The surface this nanobody covers on its target, a PqqD family protein from Ignavibacteriota, spans a set of strands, a short polar loop and a largely hydrophobic groove between the strands and neighbouring helices.

Target sequence: MSTFFIPENLAVSDSGFLFLPNTGETFSLNEMGRVIFRMLQQKRSEEEIIAEICSEYQVDRSIVSRDVDDFVSQLKNYSLIKVA

Starting nanobody: EVQLVESGGGLVQPGGSLRLSCAASGSSLRFYAMAWYRQAPGKGRELVAGINYDGDKDYADSVKGRFTISRDNAKNTLYLQMNSLRPEDTAVYYCAFMVETNRFLATARYWGQGTLVTVSS

Structure prediction before any mutation:
Amino acid sequence: MSTFFIPENLAVSDSGFLFLPNTGETFSLNEMGRVIFRMLQQKRSEEEIIAEICSEYQVDRSIVSRDVDDFVSQLKNYSLIKVA
Amino acid sequence: EVQLVESGGGLVQPGGSLRLSCAASGSSLRFYAMAWYRQAPGKGRELVAGINYDGDKDYADSVKGRFTISRDNAKNTLYLQMNSLRPEDTAVYYCAFMVETNRFLATARYWGQGTLVTVSS
């Protein structure tokens, strides 16, 4: 079970902008992206995140798992989260 | 293909004001996150202001209370109103159009050519 952490230099705005001051790179999160990112900030596992979304939004688990896996992969690719 | 053209830069004295425009073509600005960045000589780009798809706005601490981001969907144009300008605001200013990379995340993919703002006595 992988544990993720948020880089200390990453600025996160209330409206969902992510900003890396050293490179000037910026990203935006939609409403669900903000929900998922907040759970990552709280050190929730990917499995826990998927389960919570399935329970709260009544969406098929296979769809949620695929979309969350892709999201987490992209966050890692952009160095917006790190594996502990 | 999205194209962005910034304008409105120039030379201004400290305490002055400028309004930057970013005209978009190839896509509507409606429902997309957009942002203004700047790059001062010898420094990396930094976020100045952002407007998310729902209209929520963010500002860098250094410009809060002085700068206002807005967009006009009818004119397909993003604006940055800059008041109480300081020499530290001297930079090339760029607008950026955020493109989704997956269902939850977007990144700045399209950039304008930049418009120079010089704040000097």

All structures and binding effects described here are computed, and would need testing by experiment. Numbering is sequential along each chain, with no antibody scheme.

At the start, the binder's CDR3 runs beside target Phe27 to Asn30 and reaches into the groove near Phe71. CDR2 meets the target around Ser15 and Arg34.

## Design 1: D54Q, A106V, A108H

Combining D54Q, A106V and A108H is predicted to be severely damaging. Originally, binder Asp54 forms a salt bridge with target Arg34, Ala106 pairs backbones with target Ser28, and Ala108 grazes target Thr26. The variant cannot be placed reliably, so lost charge and added bulk both remain possible causes. The starting design stays the running best.

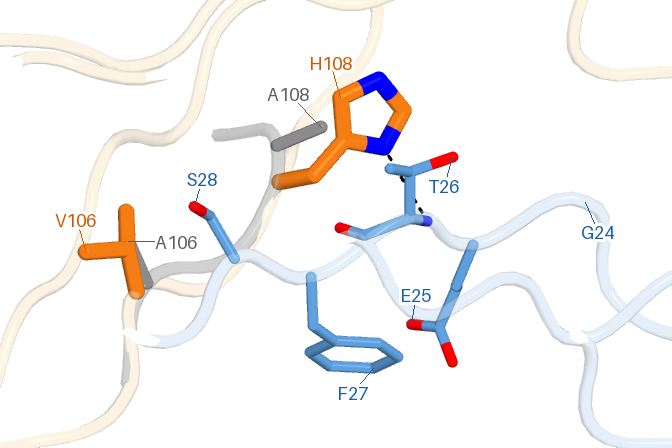
A106V and A108H beside target Gly24 to Ser28, with old side chains gray, new ones orange and target residues blue. Throughout, dashed lines are the polar contacts of just the one model drawn; the discussion ignores those that don't recur across predictions.

## Design 2: L105Q

L105Q alone underperforms badly in silico. In CDR3, Leu105 nestles among target Phe27, Leu29, Phe71, Leu75, Tyr78 and Leu80. Glutamine yields no dependable model of the complex, probably because its amide would give up water for a pocket offering little hydrogen bonding.

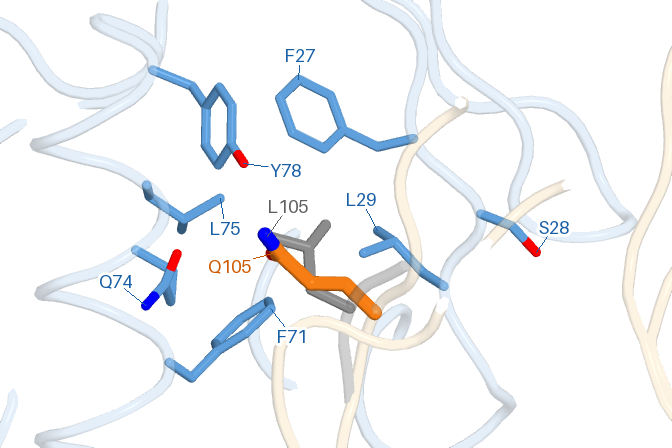
L105Q among target Phe27, Leu29, Phe71, Leu75 and Tyr78.

## Design 3: G50Y, A106T

G50Y with A106T comes out far behind in the prediction. Binder Gly50, in CDR2, just reaches target Phe17, while Ala106 lies along target Ser28. Both substitutions enlarge small residues, which suggests crowding, but there is no trustworthy bound structure to check.

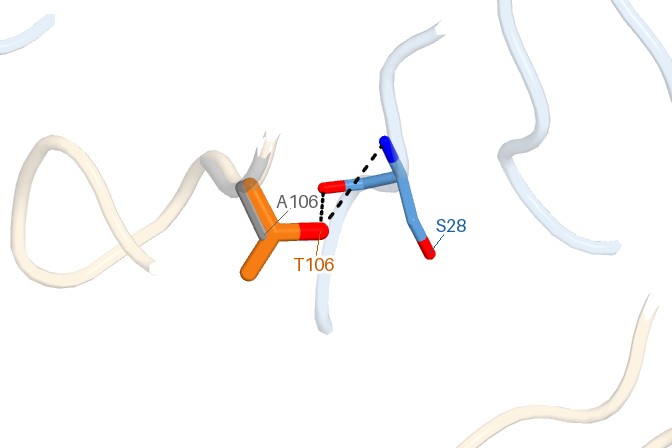
A106T beside target Ser28.

## Design 4: Y53I, T107R

The pair Y53I and T107R is computed to be favorable and becomes the running best. Binder Thr107 rested on target Phe27. Arginine keeps that contact, reaches target Tyr78 and forms a salt bridge with Glu25, while Ile53 in CDR2 loosens the contact with target Asn30. Arginine's long stem and charged tip plausibly suit this mixed aromatic and acidic patch, though neither substitution is isolated.

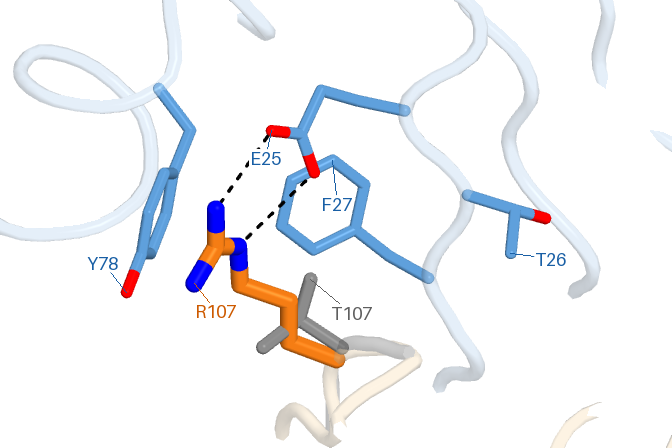
T107R with target Glu25, Phe27 and Tyr78.

## Design 5: D58L, L105M

With D58L and L105M, the nanobody is predicted to bind worse. Asp58 in CDR2 hydrogen-bonds to target Ser13 and Ser15, whereas leucine merely leans against target Ser13 and Phe17. Binder Met105 keeps the same pocket neighbours as Leu105, making the lost hydrogen bonds the likelier cause.

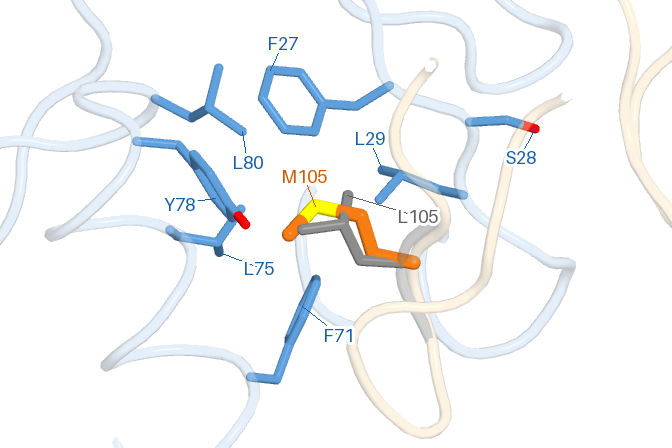
L105M among target Phe27, Leu29, Phe71, Leu75, Tyr78 and Leu80.

## Design 6: D58S, R103S

D58S plus R103S is computed to be unfavorable. Binder Ser58 appears too short to sustain the bonds to target Ser13 and Ser15. In CDR3, Ser103 keeps the backbone hydrogen bond to target Asn30 but loses arginine's salt bridge with target Asp67.

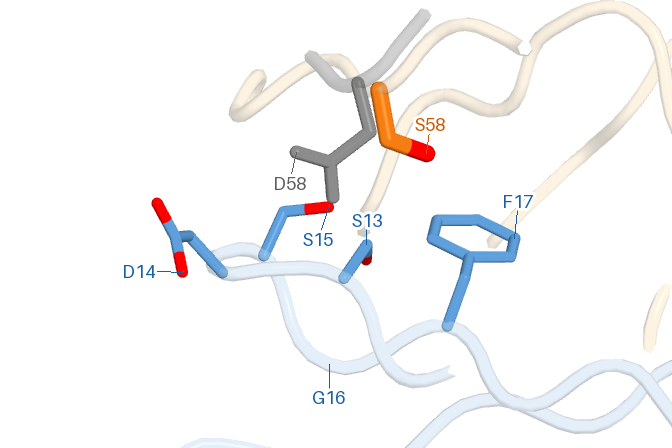
D58S near target Ser13, Ser15 and Phe17.

## Design 7: R103P

R103P is predicted to be tolerated, with essentially no change, and the running best keeps arginine. Proline also preserves the backbone bond to target Asn30 and gives up Asp67, while binder Asn102 gains a hydrogen bond to target Asp70. The salt bridge seems dispensable or replaceable, which points toward position 58 as the trouble in design 6.

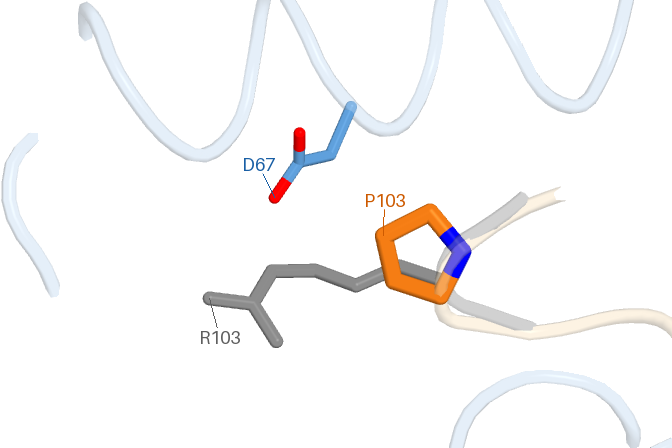
R103P opposite target Asp67.

## Design 8: M98F

M98F outperforms the running best in silico and is carried forward. In CDR3, Met98 touched target Phe17 and Thr26. Phenylalanine holds these and extends to target Phe27 and Ser28, so its broad ring probably covers the strands more fully. Elsewhere, binder Leu47 now meets target Phe17, and Asp54 bonds to the backbone of target Glu31.

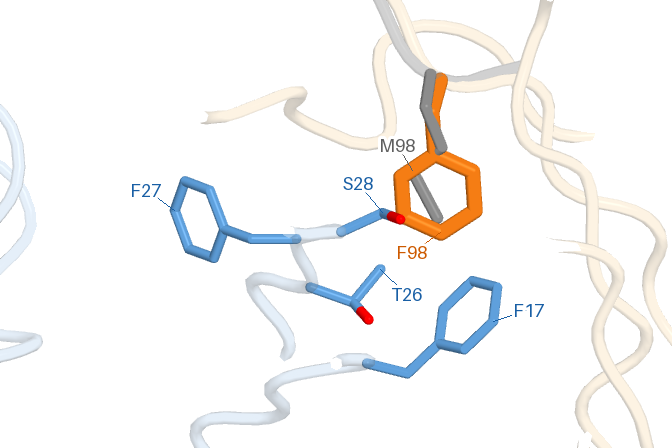
M98F against target Phe17, Thr26, Phe27 and Ser28.

## Design 9: A35K, R107S

A35K and R107S together are computed to be strongly unfavorable. Ala35, in CDR1, sits against target Phe17, an awkward place for a long, charged lysine. Serine at binder position 107 would hardly reach target Glu25 or Tyr78. Either could matter, and no convincing complex emerges to distinguish them.

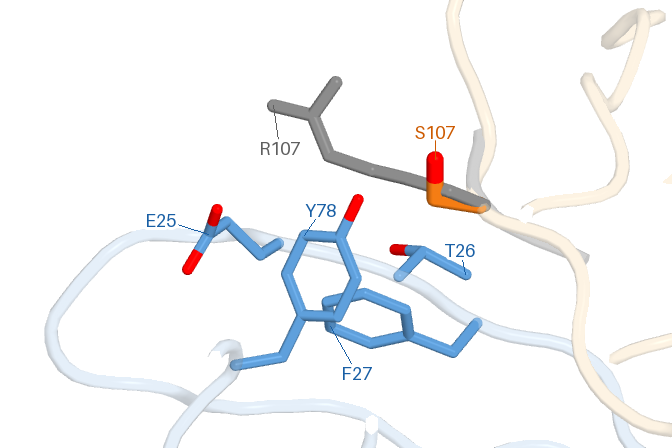
R107S near target Glu25, Phe27 and Tyr78.

## Design 10: D58H

On its own, D58H comes out behind in the prediction. Histidine lies against target Ser13 and Phe17, but loses aspartate's hydrogen bonds to the target's loop serines and backbone. Aspartate sits near the like charge of target Asp14, yet those bonds apparently outweigh the repulsion.

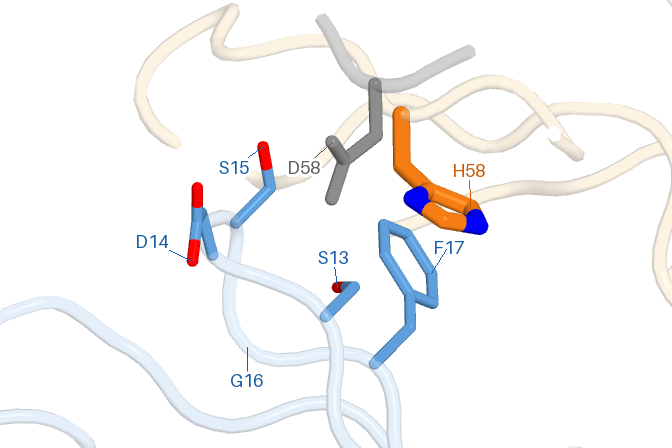
D58H beside target Ser13, Asp14, Ser15 and Phe17.

## Design 11: F98L, F104V, R107E

The design carrying F98L, F104V and R107E is predicted to bind far worse. Its placement is uncertain, so only the old contacts offer clues. Binder Phe98 covered the strands, and Phe104 lodged among target Met32, Gly33, Ile36, Asp67 and Phe71. Smaller residues may leave gaps at both sites, while binder Glu107 would face a like charge in target Glu25.

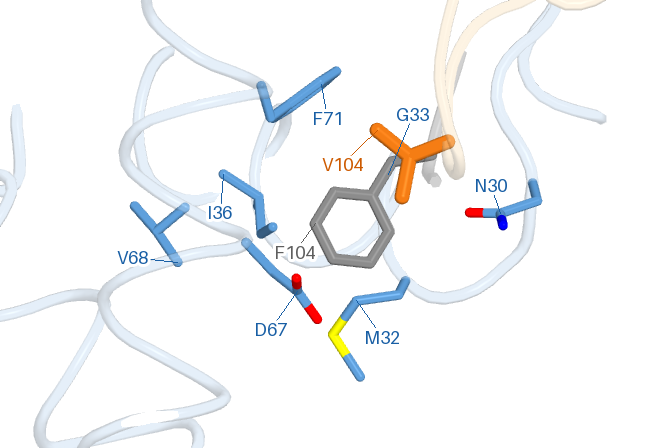
F104V among target Met32, Gly33, Ile36, Asp67 and Phe71.

## Design 12: D58E, T101L, F104Y

D58E, T101L and F104Y are jointly predicted to be advantageous, and all enter the running best. Binder Glu58 preserves the loop hydrogen bonds and fits more closely against target Ser13 and Asp14. Leu101 adds target Phe27 to threonine's contact with Tyr78, and Tyr104 keeps phenylalanine's neighbours while reaching target Val68. Each extends an existing interaction, so none can take the credit alone.

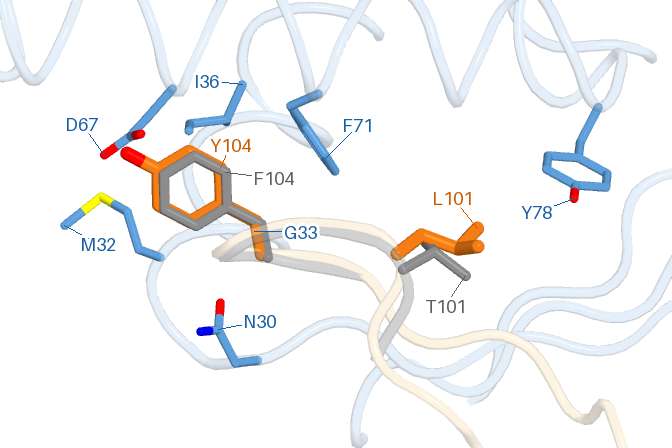
F104Y and T101L with target Met32, Ile36, Asp67, Phe71 and Tyr78.

## Design 13: A106T

By itself, A106T underperforms in silico. Threonine retains the backbone pairing with target Ser28 and even adds a hydrogen bond there. However, binder Ile53 loses target Ser28 and Leu29, and Asp54 loses target Asn30. The branched side chain may be nudging CDR2 away.

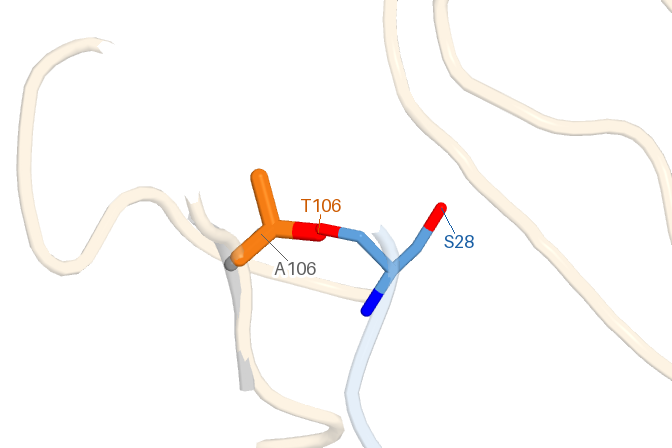
A106T next to target Ser28.

## Design 14: E58Y, N102T

The prediction puts E58Y with N102T behind the running best. Binder Tyr58 trades the loop hydrogen bonds for contact with target Ser13 and Phe17. Thr102, in CDR3, adds target Asp70 and Gln74 to the existing Phe71 contact, and binder Asn52 gains hydrogen bonds. These gains apparently cannot offset losing the carboxylate.

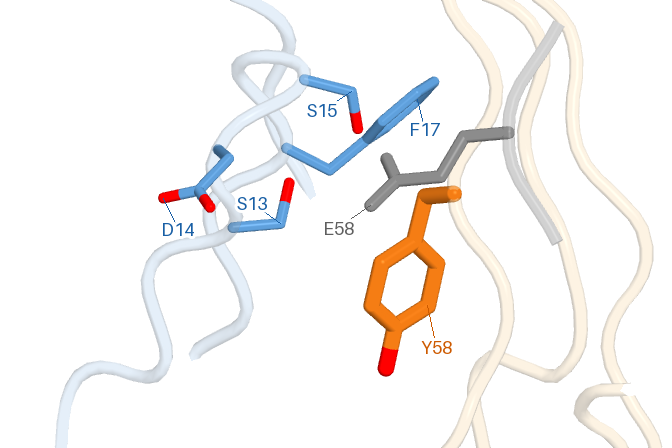
E58Y beside target Ser13, Asp14, Ser15 and Phe17.

## Design 15: D54G

D54G is predicted to be damaging. Asp54 in CDR2 caps the start of a target helix, bonding to the Glu31 backbone and pairing with Arg34. Glycine makes no lasting target contact, and losing that polar anchor probably explains the decline.

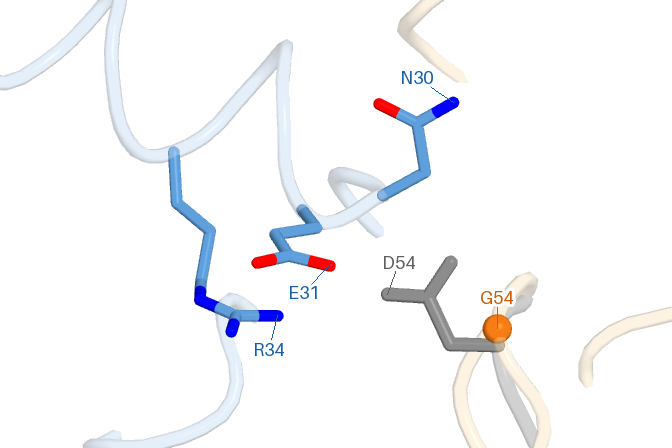
D54G near target Asn30, Glu31 and Arg34.

## Design 16: I53V, L101G, R107Y

Together, I53V, L101G and R107Y underperform heavily in silico. Binder Val53 keeps target Asn30 but lets go of Ser28 and Leu29, and Gly101 abandons target Phe27 and Tyr78. Tyr107 holds only target Phe27, without the Glu25 salt bridge. The large drop may reflect these losses accumulating.

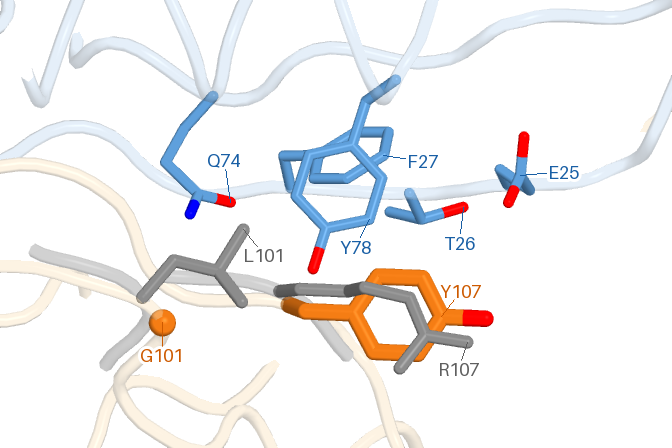
R107Y and L101G with target Glu25, Phe27 and Tyr78.

## Design 17: G50D

The single substitution G50D is computed to be highly unfavorable. Where glycine only brushed target Phe17, aspartate presses against the ring and hydrogen-bonds to target Ser15. These new contacts do not explain the drop. Burying a charge in a tight space might, especially as binder Ile53 and Asp54 lose contacts along target Ser28 to Asn30.

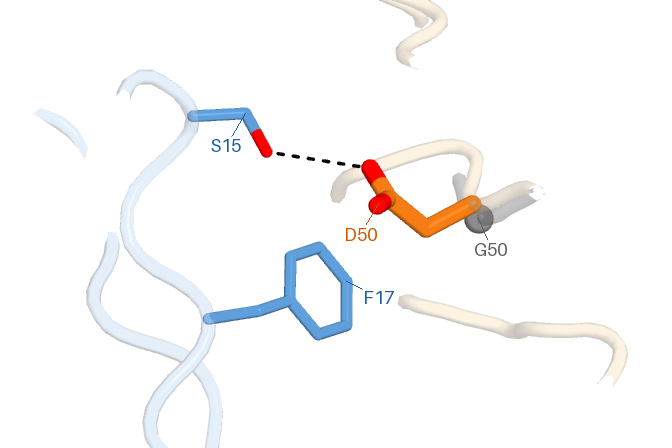
G50D beside target Ser15 and Phe17.

## Design 18: E58H

With E58H, the nanobody is predicted to bind worse. Histidine touches target Ser13, Ser15 and Phe17 but reproduces none of glutamate's hydrogen bonds. As in design 10, simple contact seems a poor replacement for a carboxylate's polar interactions.

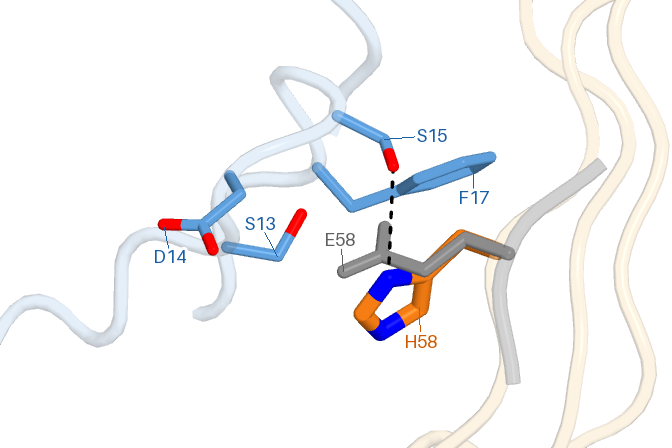
E58H near target Ser13, Asp14, Ser15 and Phe17.

## The resulting nanobody

Design 12 is the best overall and comes out far ahead of the start in the prediction. It carries Y53I, D58E, M98F, T101L, F104Y and T107R.

Final sequence: EVQLVESGGGLVQPGGSLRLSCAASGSSLRFYAMAWYRQAPGKGRELVAGINIDGDKEYADSVKGRFTISRDNAKNTLYLQMNSLRPEDTAVYYCAFFVELNRYLARARYWGQGTLVTVSS

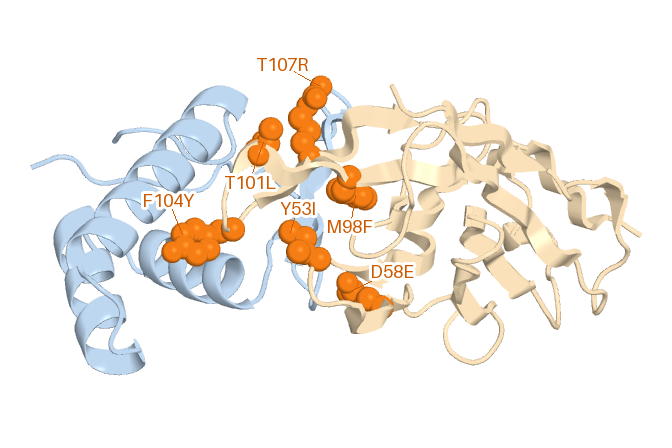
The whole final complex, with the target pale blue, the binder pale orange and side chains that differ from the start as orange spheres.

## What this target wants

The predictions favor a CDR3 that pairs its backbone with target Thr26, Ser28 and Asn30 while filling the hydrophobic surface alongside. That means phenylalanine at binder position 98, an aromatic ring at 104 and leucine at 105. Binder Leu101 and Arg107 cover target Phe27 and Tyr78, with the arginine also pairing with Glu25. The evidence for positions 101, 104 and 107 comes only from combined substitutions.

In CDR2, the predictions favor carboxylates: aspartate at 54 facing target Arg34, and aspartate or glutamate at 58 to accept hydrogen bonds from the target's serine loop. Binder position 103 appears more forgiving.

They disfavor a polar amide at binder position 105, removal of either CDR2 carboxylate, and enlargement of Gly50 or Ala106, even when the larger residue adds a hydrogen bond.